The target is a bacterial aldehyde-alcohol dehydrogenase, possibly a single domain of it: MSKTFDNGVICASEQSVIVVDSAYNAVRERFATHGGYLLQGKELKAVQDIILKNGALNAAIVGQPATKIAELAGFTVPADTKILIGEVSVVDETEPFAHEKLSPTLAMYRAKNFEDAVIKAEKLVEMGGIGHTSCLYTDQDKPA

The starting design is a 63-residue minibinder: GEEELFNFFSSILPPDFEVLEVVLEKDGTVELVFVKVDKKGNPIGVNIIILSESEVEKLKAAQ

The two are predicted to dock like this:
């Protein structure tokens, strides 16, 4: 039903994607043609600087569309932009993109192979629990 | 197909991960959507790993 490059799989609650090296360039291009904006140069730094305020998630970006987040960071993206993409490599507290963002700001990691990708995925879960929080709201709204 | 890939990745991921979805693209790219599950069975953290056709074939051959 859903394609991963639309809102159906990569949504505001989805925080990261890990792409093996042999697929990385093809996936980058597919994101760029499906509403993904790859943050370039100073744009990446500008968004990194507004994800966190005083070490905590910046409430000003929560639930905001990609175009508004870019505006808050001081630049303009196409009106049809669905998600801002930060190409990052570090999975720890020093990388704002590795944290819970609750917004269309996707961290895109390169991995050497599947095993490396799983290691990165485990580290990202240790950073956040973002998807867990979203699932809890869904369960509470629809008690079984 | 996507069902066979779903079952395959379910069998090779660490036991505290669960596959939510597999998308197979026309060019052979596989998008693997999965969660880590805590001791109570609650999903914690949605992750997406994207694999080339060649990486998928390597994984299958290693089994």

The site combines an exposed strand edge, target S16 to V20, with the helices on either side. The binder's third strand pairs with this edge through backbone hydrogen bonds from I48 and I50 to target I18 and V20. On one side, binder F9, I12, L13, L32, I49, L51 and L59 surround target F114, while F34 and N47 meet target A121. On the other, binder E25 and D27 form salt bridges with target R30. All structures and effects on binding described here are computed, and are best read as plausible estimates, since nothing has been measured.

The first mutant, V33→T, has reduced predicted binding. Neither side chain keeps a steady contact with the target, so the interface offers no direct explanation. Threonine has nearly the shape of valine, and its hydroxyl may be less suited to the surroundings of the binder's second strand.

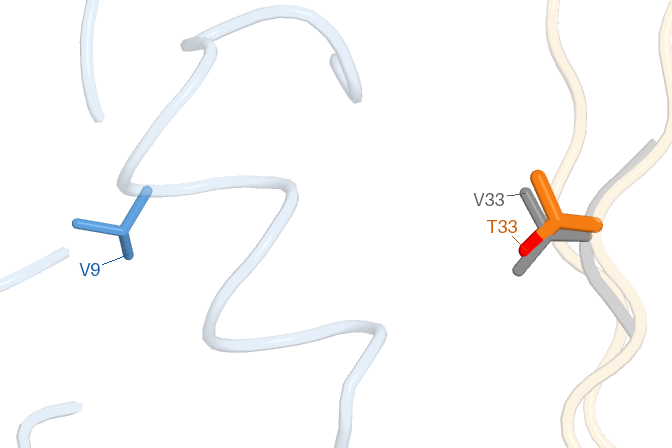
V33→T near target V9, with the old side chain in gray, the new one in orange and the target in blue. Only one of the repeated predictions is pictured each time, with dashes for its possible hydrogen bonds; the text goes by what most predictions agree on, which may be fewer bonds.

With L32→F, predicted binding is also reduced. The phenylalanine lies against target F114, as the leucine does, but the pose shifts, and binder P14 and S52 lose their contacts with target V118 and A23. The larger ring probably fits this crowded spot only by displacing the binder.

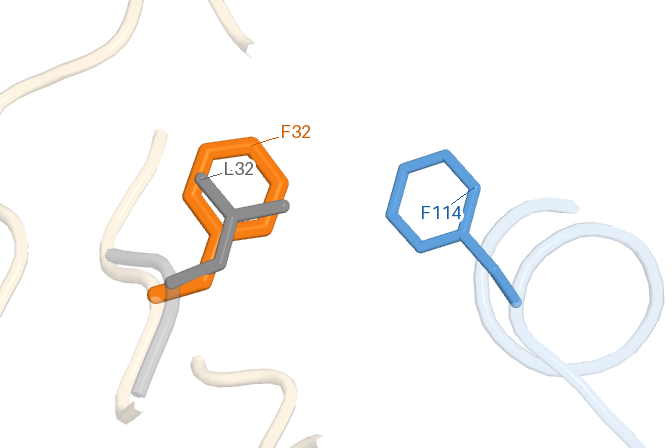
L32→F and target F114.

L13→I leaves predicted binding essentially unchanged. The leucine, in the loop after the binder's first helix, touches target F114, whereas the isoleucine has no steady partner on the target. This contact appears dispensable when a side chain of the same size remains. The starting sequence is retained.

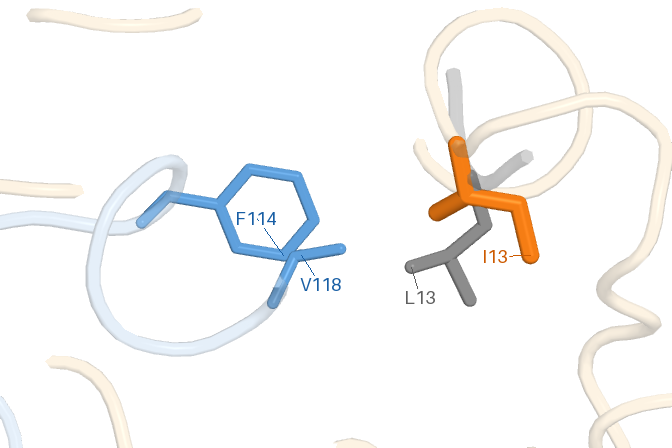
L13→I with target F114 and V118.

Predicted binding is improved by L51→I, and this mutant becomes the best design so far. Both side chains rest on target V20 and F114 from the third strand. Elsewhere, binder T29 gains a hydrogen bond to target R30, while binder E55 loses its contact with target N113 and its hydrogen bond to the F114 backbone. Isoleucine branches at the β-carbon and favors extended backbones, so it may steady the pairing strand while preserving the hydrophobic contacts.

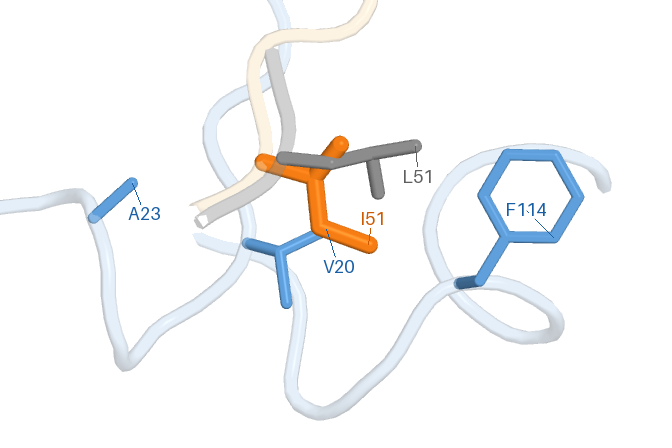
L51→I with target V20, A23 and F114.

At the same position, I51→F reduces predicted binding. The ring still reaches target V20 and F114, but binder I12 comes away from F114. A new contact between binder L20 and target L136 does not compensate, nor does the separation of two like charges, binder D16 and target E122. As at position 32, an aromatic ring seems too bulky for the cluster around F114.

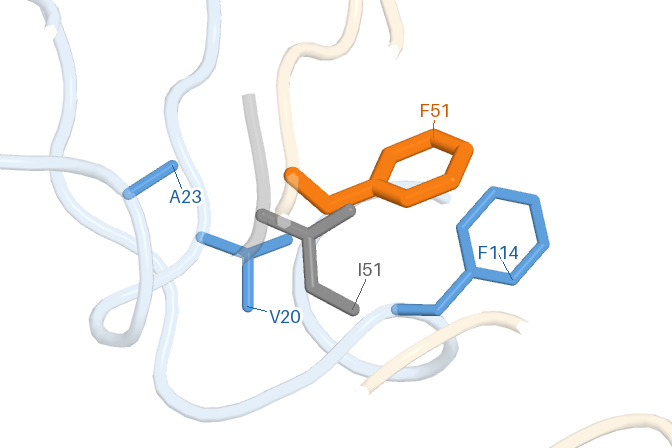
I51→F with target V20, A23 and F114.

The L13→F mutant shows a large reduction in predicted binding. Phenylalanine keeps the leucine's contact with target F114 and adds one with V118, so the contacts alone do not account for the result. Given that isoleucine is tolerated here, the likeliest problem is size, with the ring straining the packing of the binder's loop.

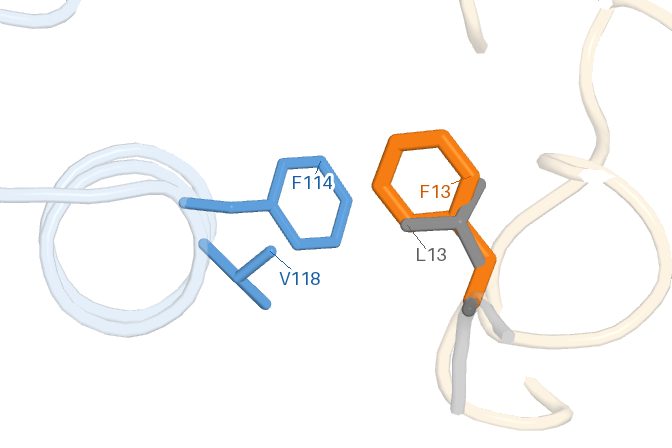
L13→F with target F114 and V118.

E31→K sharply reduces predicted binding. In the best design so far, this second-strand glutamate forms a salt bridge with target R30. The lysine finds no steady partner, the pose shifts, and binder S52 no longer rests against target S22. The substitution puts a positive charge where a negative one meets an arginine, which plausibly explains the loss.

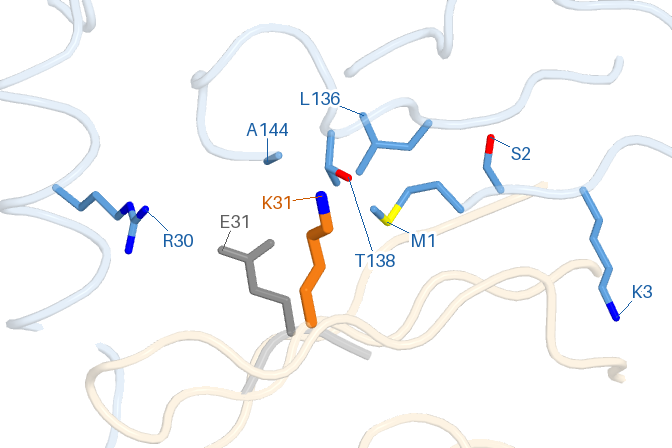
E31→K with nearby target residues, including K3, R30 and L136.

For F9→L, predicted binding is reduced. The phenylalanine extends from the binder's first helix to target F114, and the smaller leucine fails to hold that contact. Binder E55 regains its contact with target N113 and its hydrogen bond to the F114 backbone, but these do not offset the change. Position 9 appears to need the reach of the ring.

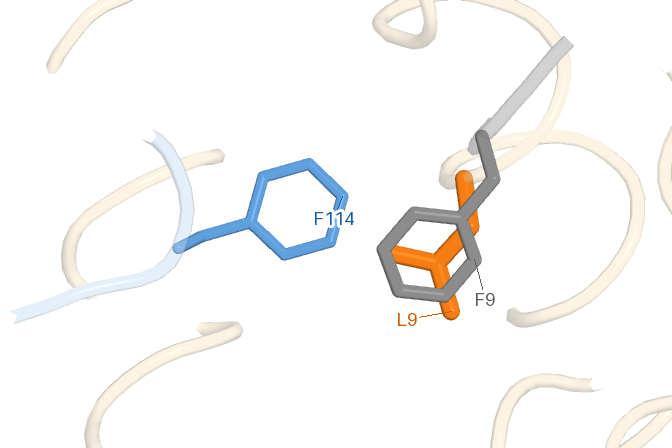
F9→L and target F114.

I48→V improves predicted binding and is carried forward alongside I51. Valine, like isoleucine, sits against target V17 and keeps the backbone pairing with target I18. The contacts therefore do not explain the gain. One possibility is that a side chain shorter by one carbon, and still β-branched, fits more easily where the strands meet.

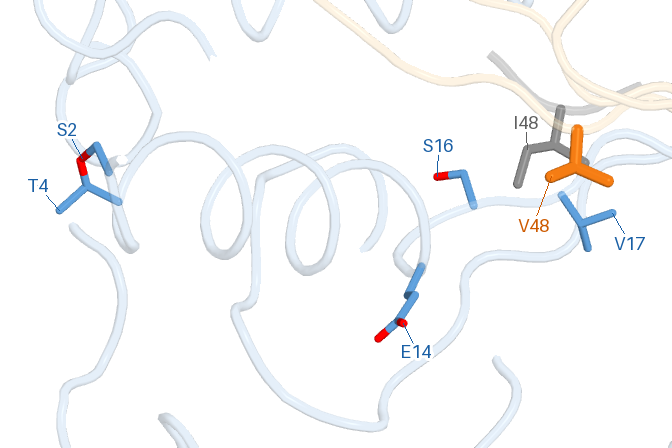
I48→V with target residues including E14, S16 and V17.

The double mutant N47→T and V48→I makes no appreciable difference to predicted binding and is not adopted. Threonine takes over the asparagine's contact with target A121, and isoleucine maintains the interactions with target V17 and I18. Binder E21 also comes to lie against target K3. Since valine is preferred to isoleucine in the single mutant, T47 may be offsetting the reversion, although it is not tested alone.

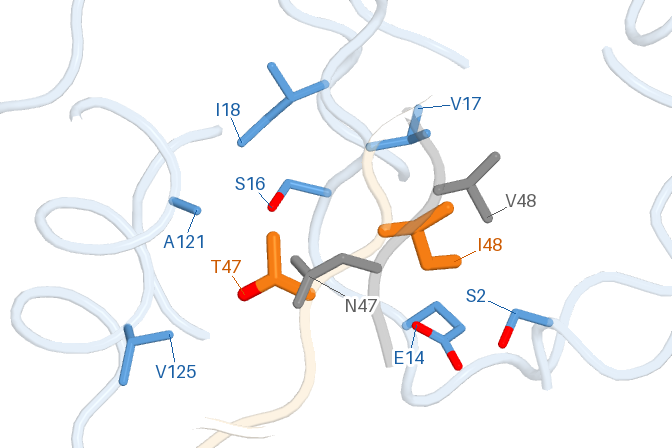
N47→T and V48→I with target residues including V17, I18 and A121.

Predicted binding is strongly reduced in the E21→R mutant. The glutamate, on the binder's first strand, has no steady target contact in the best design so far, and the arginine only grazes target G8, V9 and D141. Binder L20 gains a contact with target L136, but binder I49 loses its hold on target I18. That loss at the center of the interface may matter more than anything the arginine touches directly.

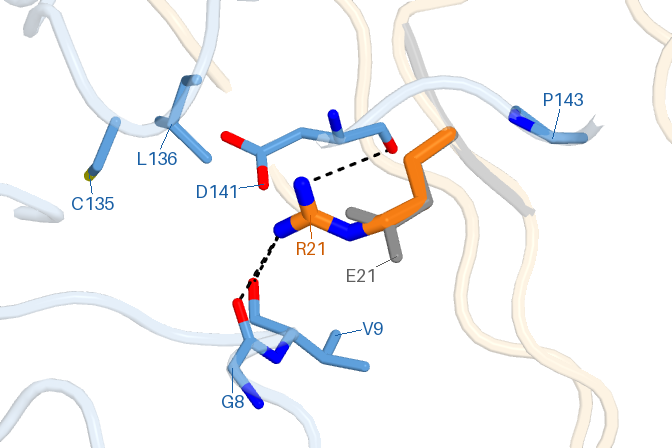
E21→R with target residues including G8, V9 and D141, the old binder being overlaid on the new pose.

F34→W likewise causes a large reduction in predicted binding. Both rings lie on target A121. New contacts link binder F17 to target V118 and binder P43 to target L136, and binder N47 forms a hydrogen bond with target S16, but the contact between binder I49 and target I18 is again lost. The bulkier tryptophan may lever the binder away from its close fit at the strand edge.

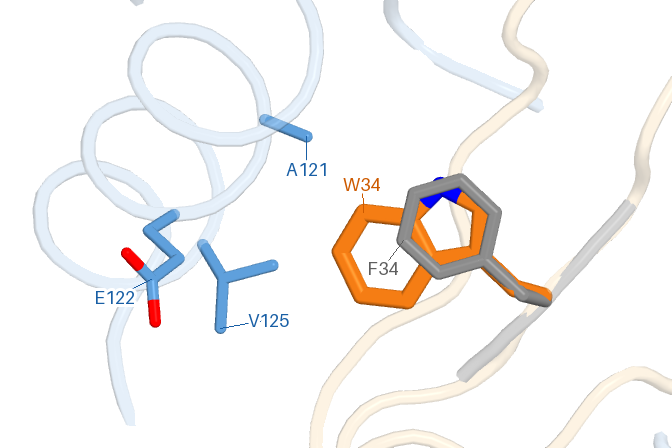
F34→W with target A121, E122 and V125, the old binder being overlaid on the new pose.

With L59→A, predicted binding is greatly reduced. Leucine presses on target F114 from the binder's second helix, whereas alanine scarcely reaches it, and binder L13 loses contact with F114 as well. Shortening this side chain probably opens a gap in the hydrophobic pocket that holds the target's ring.

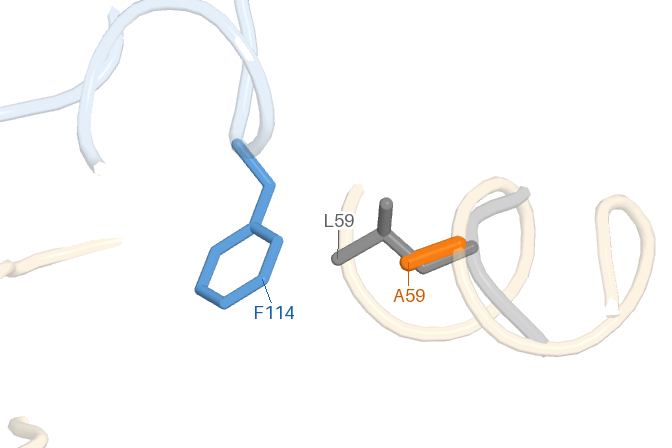
L59→A and target F114, with the old binder overlaid on the new pose.

The L32→K substitution also reduces predicted binding by a wide margin. Lysine gives up the leucine's contact with target F114 and the pose shifts, bringing binder F17 against target V118 and binder K36 against target E122. A charged group is presumably costly in this nonpolar cluster. Together with the phenylalanine mutant, this suggests that position 32 needs both hydrophobicity and moderate size.

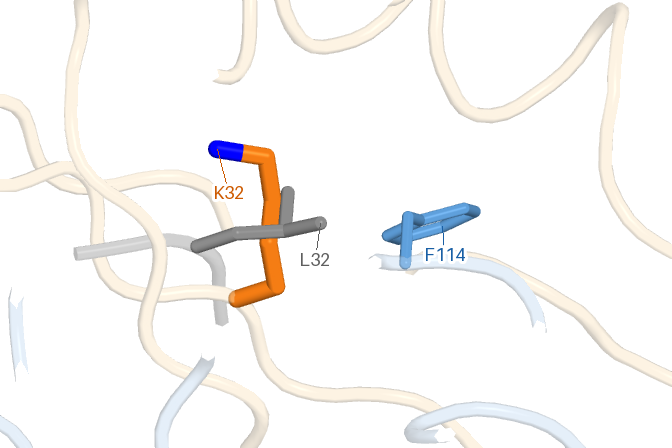
L32→K and target F114.

Predicted binding is about the same after I44→L. The isoleucine's contact with target V125 gives way to a backbone hydrogen bond between the leucine and target I130, and binder E31 now touches target M1 and hydrogen bonds to its backbone. This end of the third strand seems able to trade one interaction for another. The best design so far keeps I44.

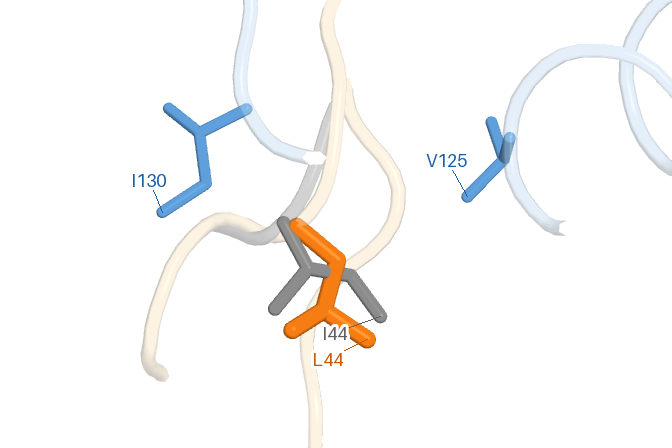
I44→L with target V125 and I130, the old binder being overlaid on the new pose.

Together, P43→E and L59→F reduce predicted binding. The loop proline has no steady target contact, and the glutamate only brushes target L136. At position 59, phenylalanine keeps the contact with target F114 and extends to E115. The ring may crowd the pocket, or removing the proline may loosen the loop, but this mutant cannot separate the two effects.

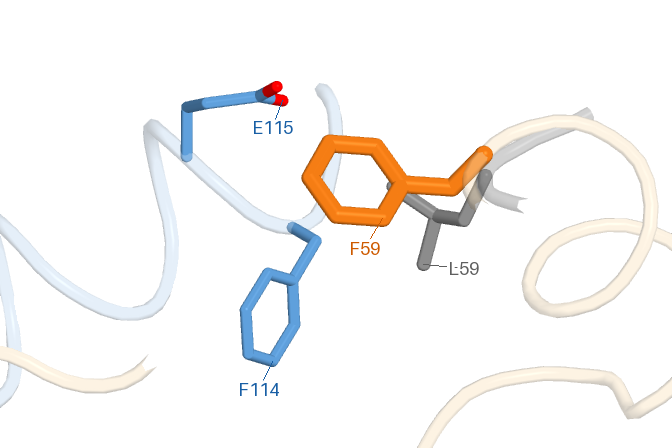
L59→F with target F114 and E115.

The combination of V46→T and N47→A improves predicted binding, and both substitutions join I51 and V48 in the best design so far. Valine 46 makes only glancing contact with target V9 and S13, whereas threonine settles against target L136. Asparagine 47 rests on target A121, while alanine lightly touches A121 and V125. Binder K36 gains a salt bridge with target E122. A smaller residue at 47 may let the strand sit closer, but neither substitution can be credited individually.

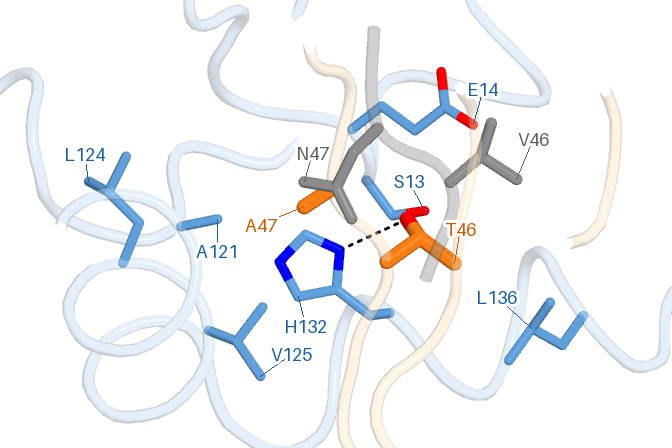
V46→T and N47→A with target residues including S13, A121, V125 and L136.

Applied to this design, E21→R and I44→L leave predicted binding roughly unchanged and are not kept. The glutamate now lies against target K3, a contact that the arginine loses. Leucine 44 exchanges the isoleucine's contact with target V125 for a backbone hydrogen bond to target T133. The pose shifts, and binder K36 loses a salt bridge with target E126. The large penalty of R21 alone does not recur, so its effect apparently depends on the surrounding sequence or the pose.

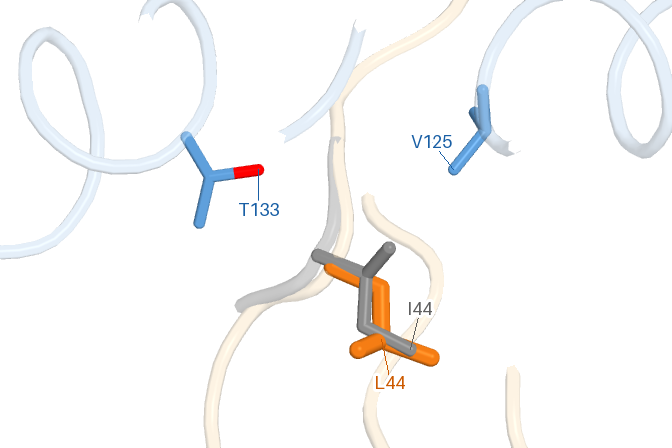
I44→L with target V125 and T133.

D16→R has no clear effect on predicted binding, and D16 is retained. The aspartate, in a binder loop, lies close to the like charge of target E122. Arginine removes that pairing but forms no steady contact of its own. Any repulsion here is probably weak, as expected for charges exposed to water.

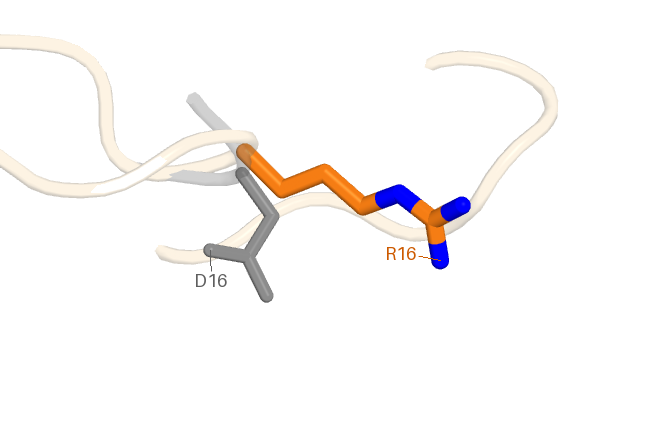
D16→R, with no target residue close enough to be drawn.

The best design overall carries V46→T, N47→A, I48→V and L51→I, all in the third strand. Its predicted binding is greatly improved over the start, and its interface is modelled with confidence.

Its sequence is: GEEELFNFFSSILPPDFEVLEVVLEKDGTVELVFVKVDKKGNPIGTAVIIISESEVEKLKAAQ

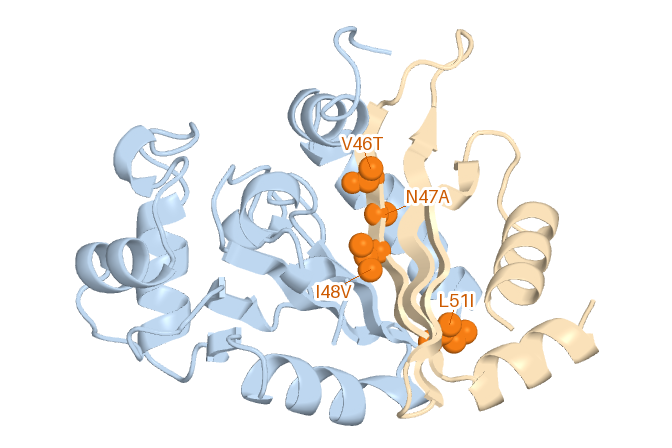
The final complex, with the target in pale blue, the binder in pale orange and the side chains that differ from the start as orange spheres.

The predictions favor a binder that pairs a strand with target I18 and V20 and lines it with compact, β-branched side chains: valine at binder position 48 and isoleucine at 49, 50 and 51. Threonine at 46 and alanine at 47 are favored as a pair. Target F114 is best enclosed by closely fitted hydrophobic residues, with phenylalanine at binder position 9, leucine at 32 and 59, and leucine or isoleucine at 13. Phenylalanine at 34 suits target A121. Around this core, the predictions favor an acidic residue at binder position 31 facing target R30, and the final model also places binder D27 against R30 and binder K36 against target E122 and E126.

The changes to avoid, by these predictions, are larger aromatic side chains at binder positions 13, 32, 34 and 51, smaller side chains at 9 and 59, lysine at 31 or 32, and threonine at 33. Arginine at 21 is a risk that depends on context, while positions 16 and 44 tolerate the substitutions tried. Added contacts often accompany weaker predicted binding, so the fit along the strand edge and around target F114 appears to matter more than how much of the target the binder touches.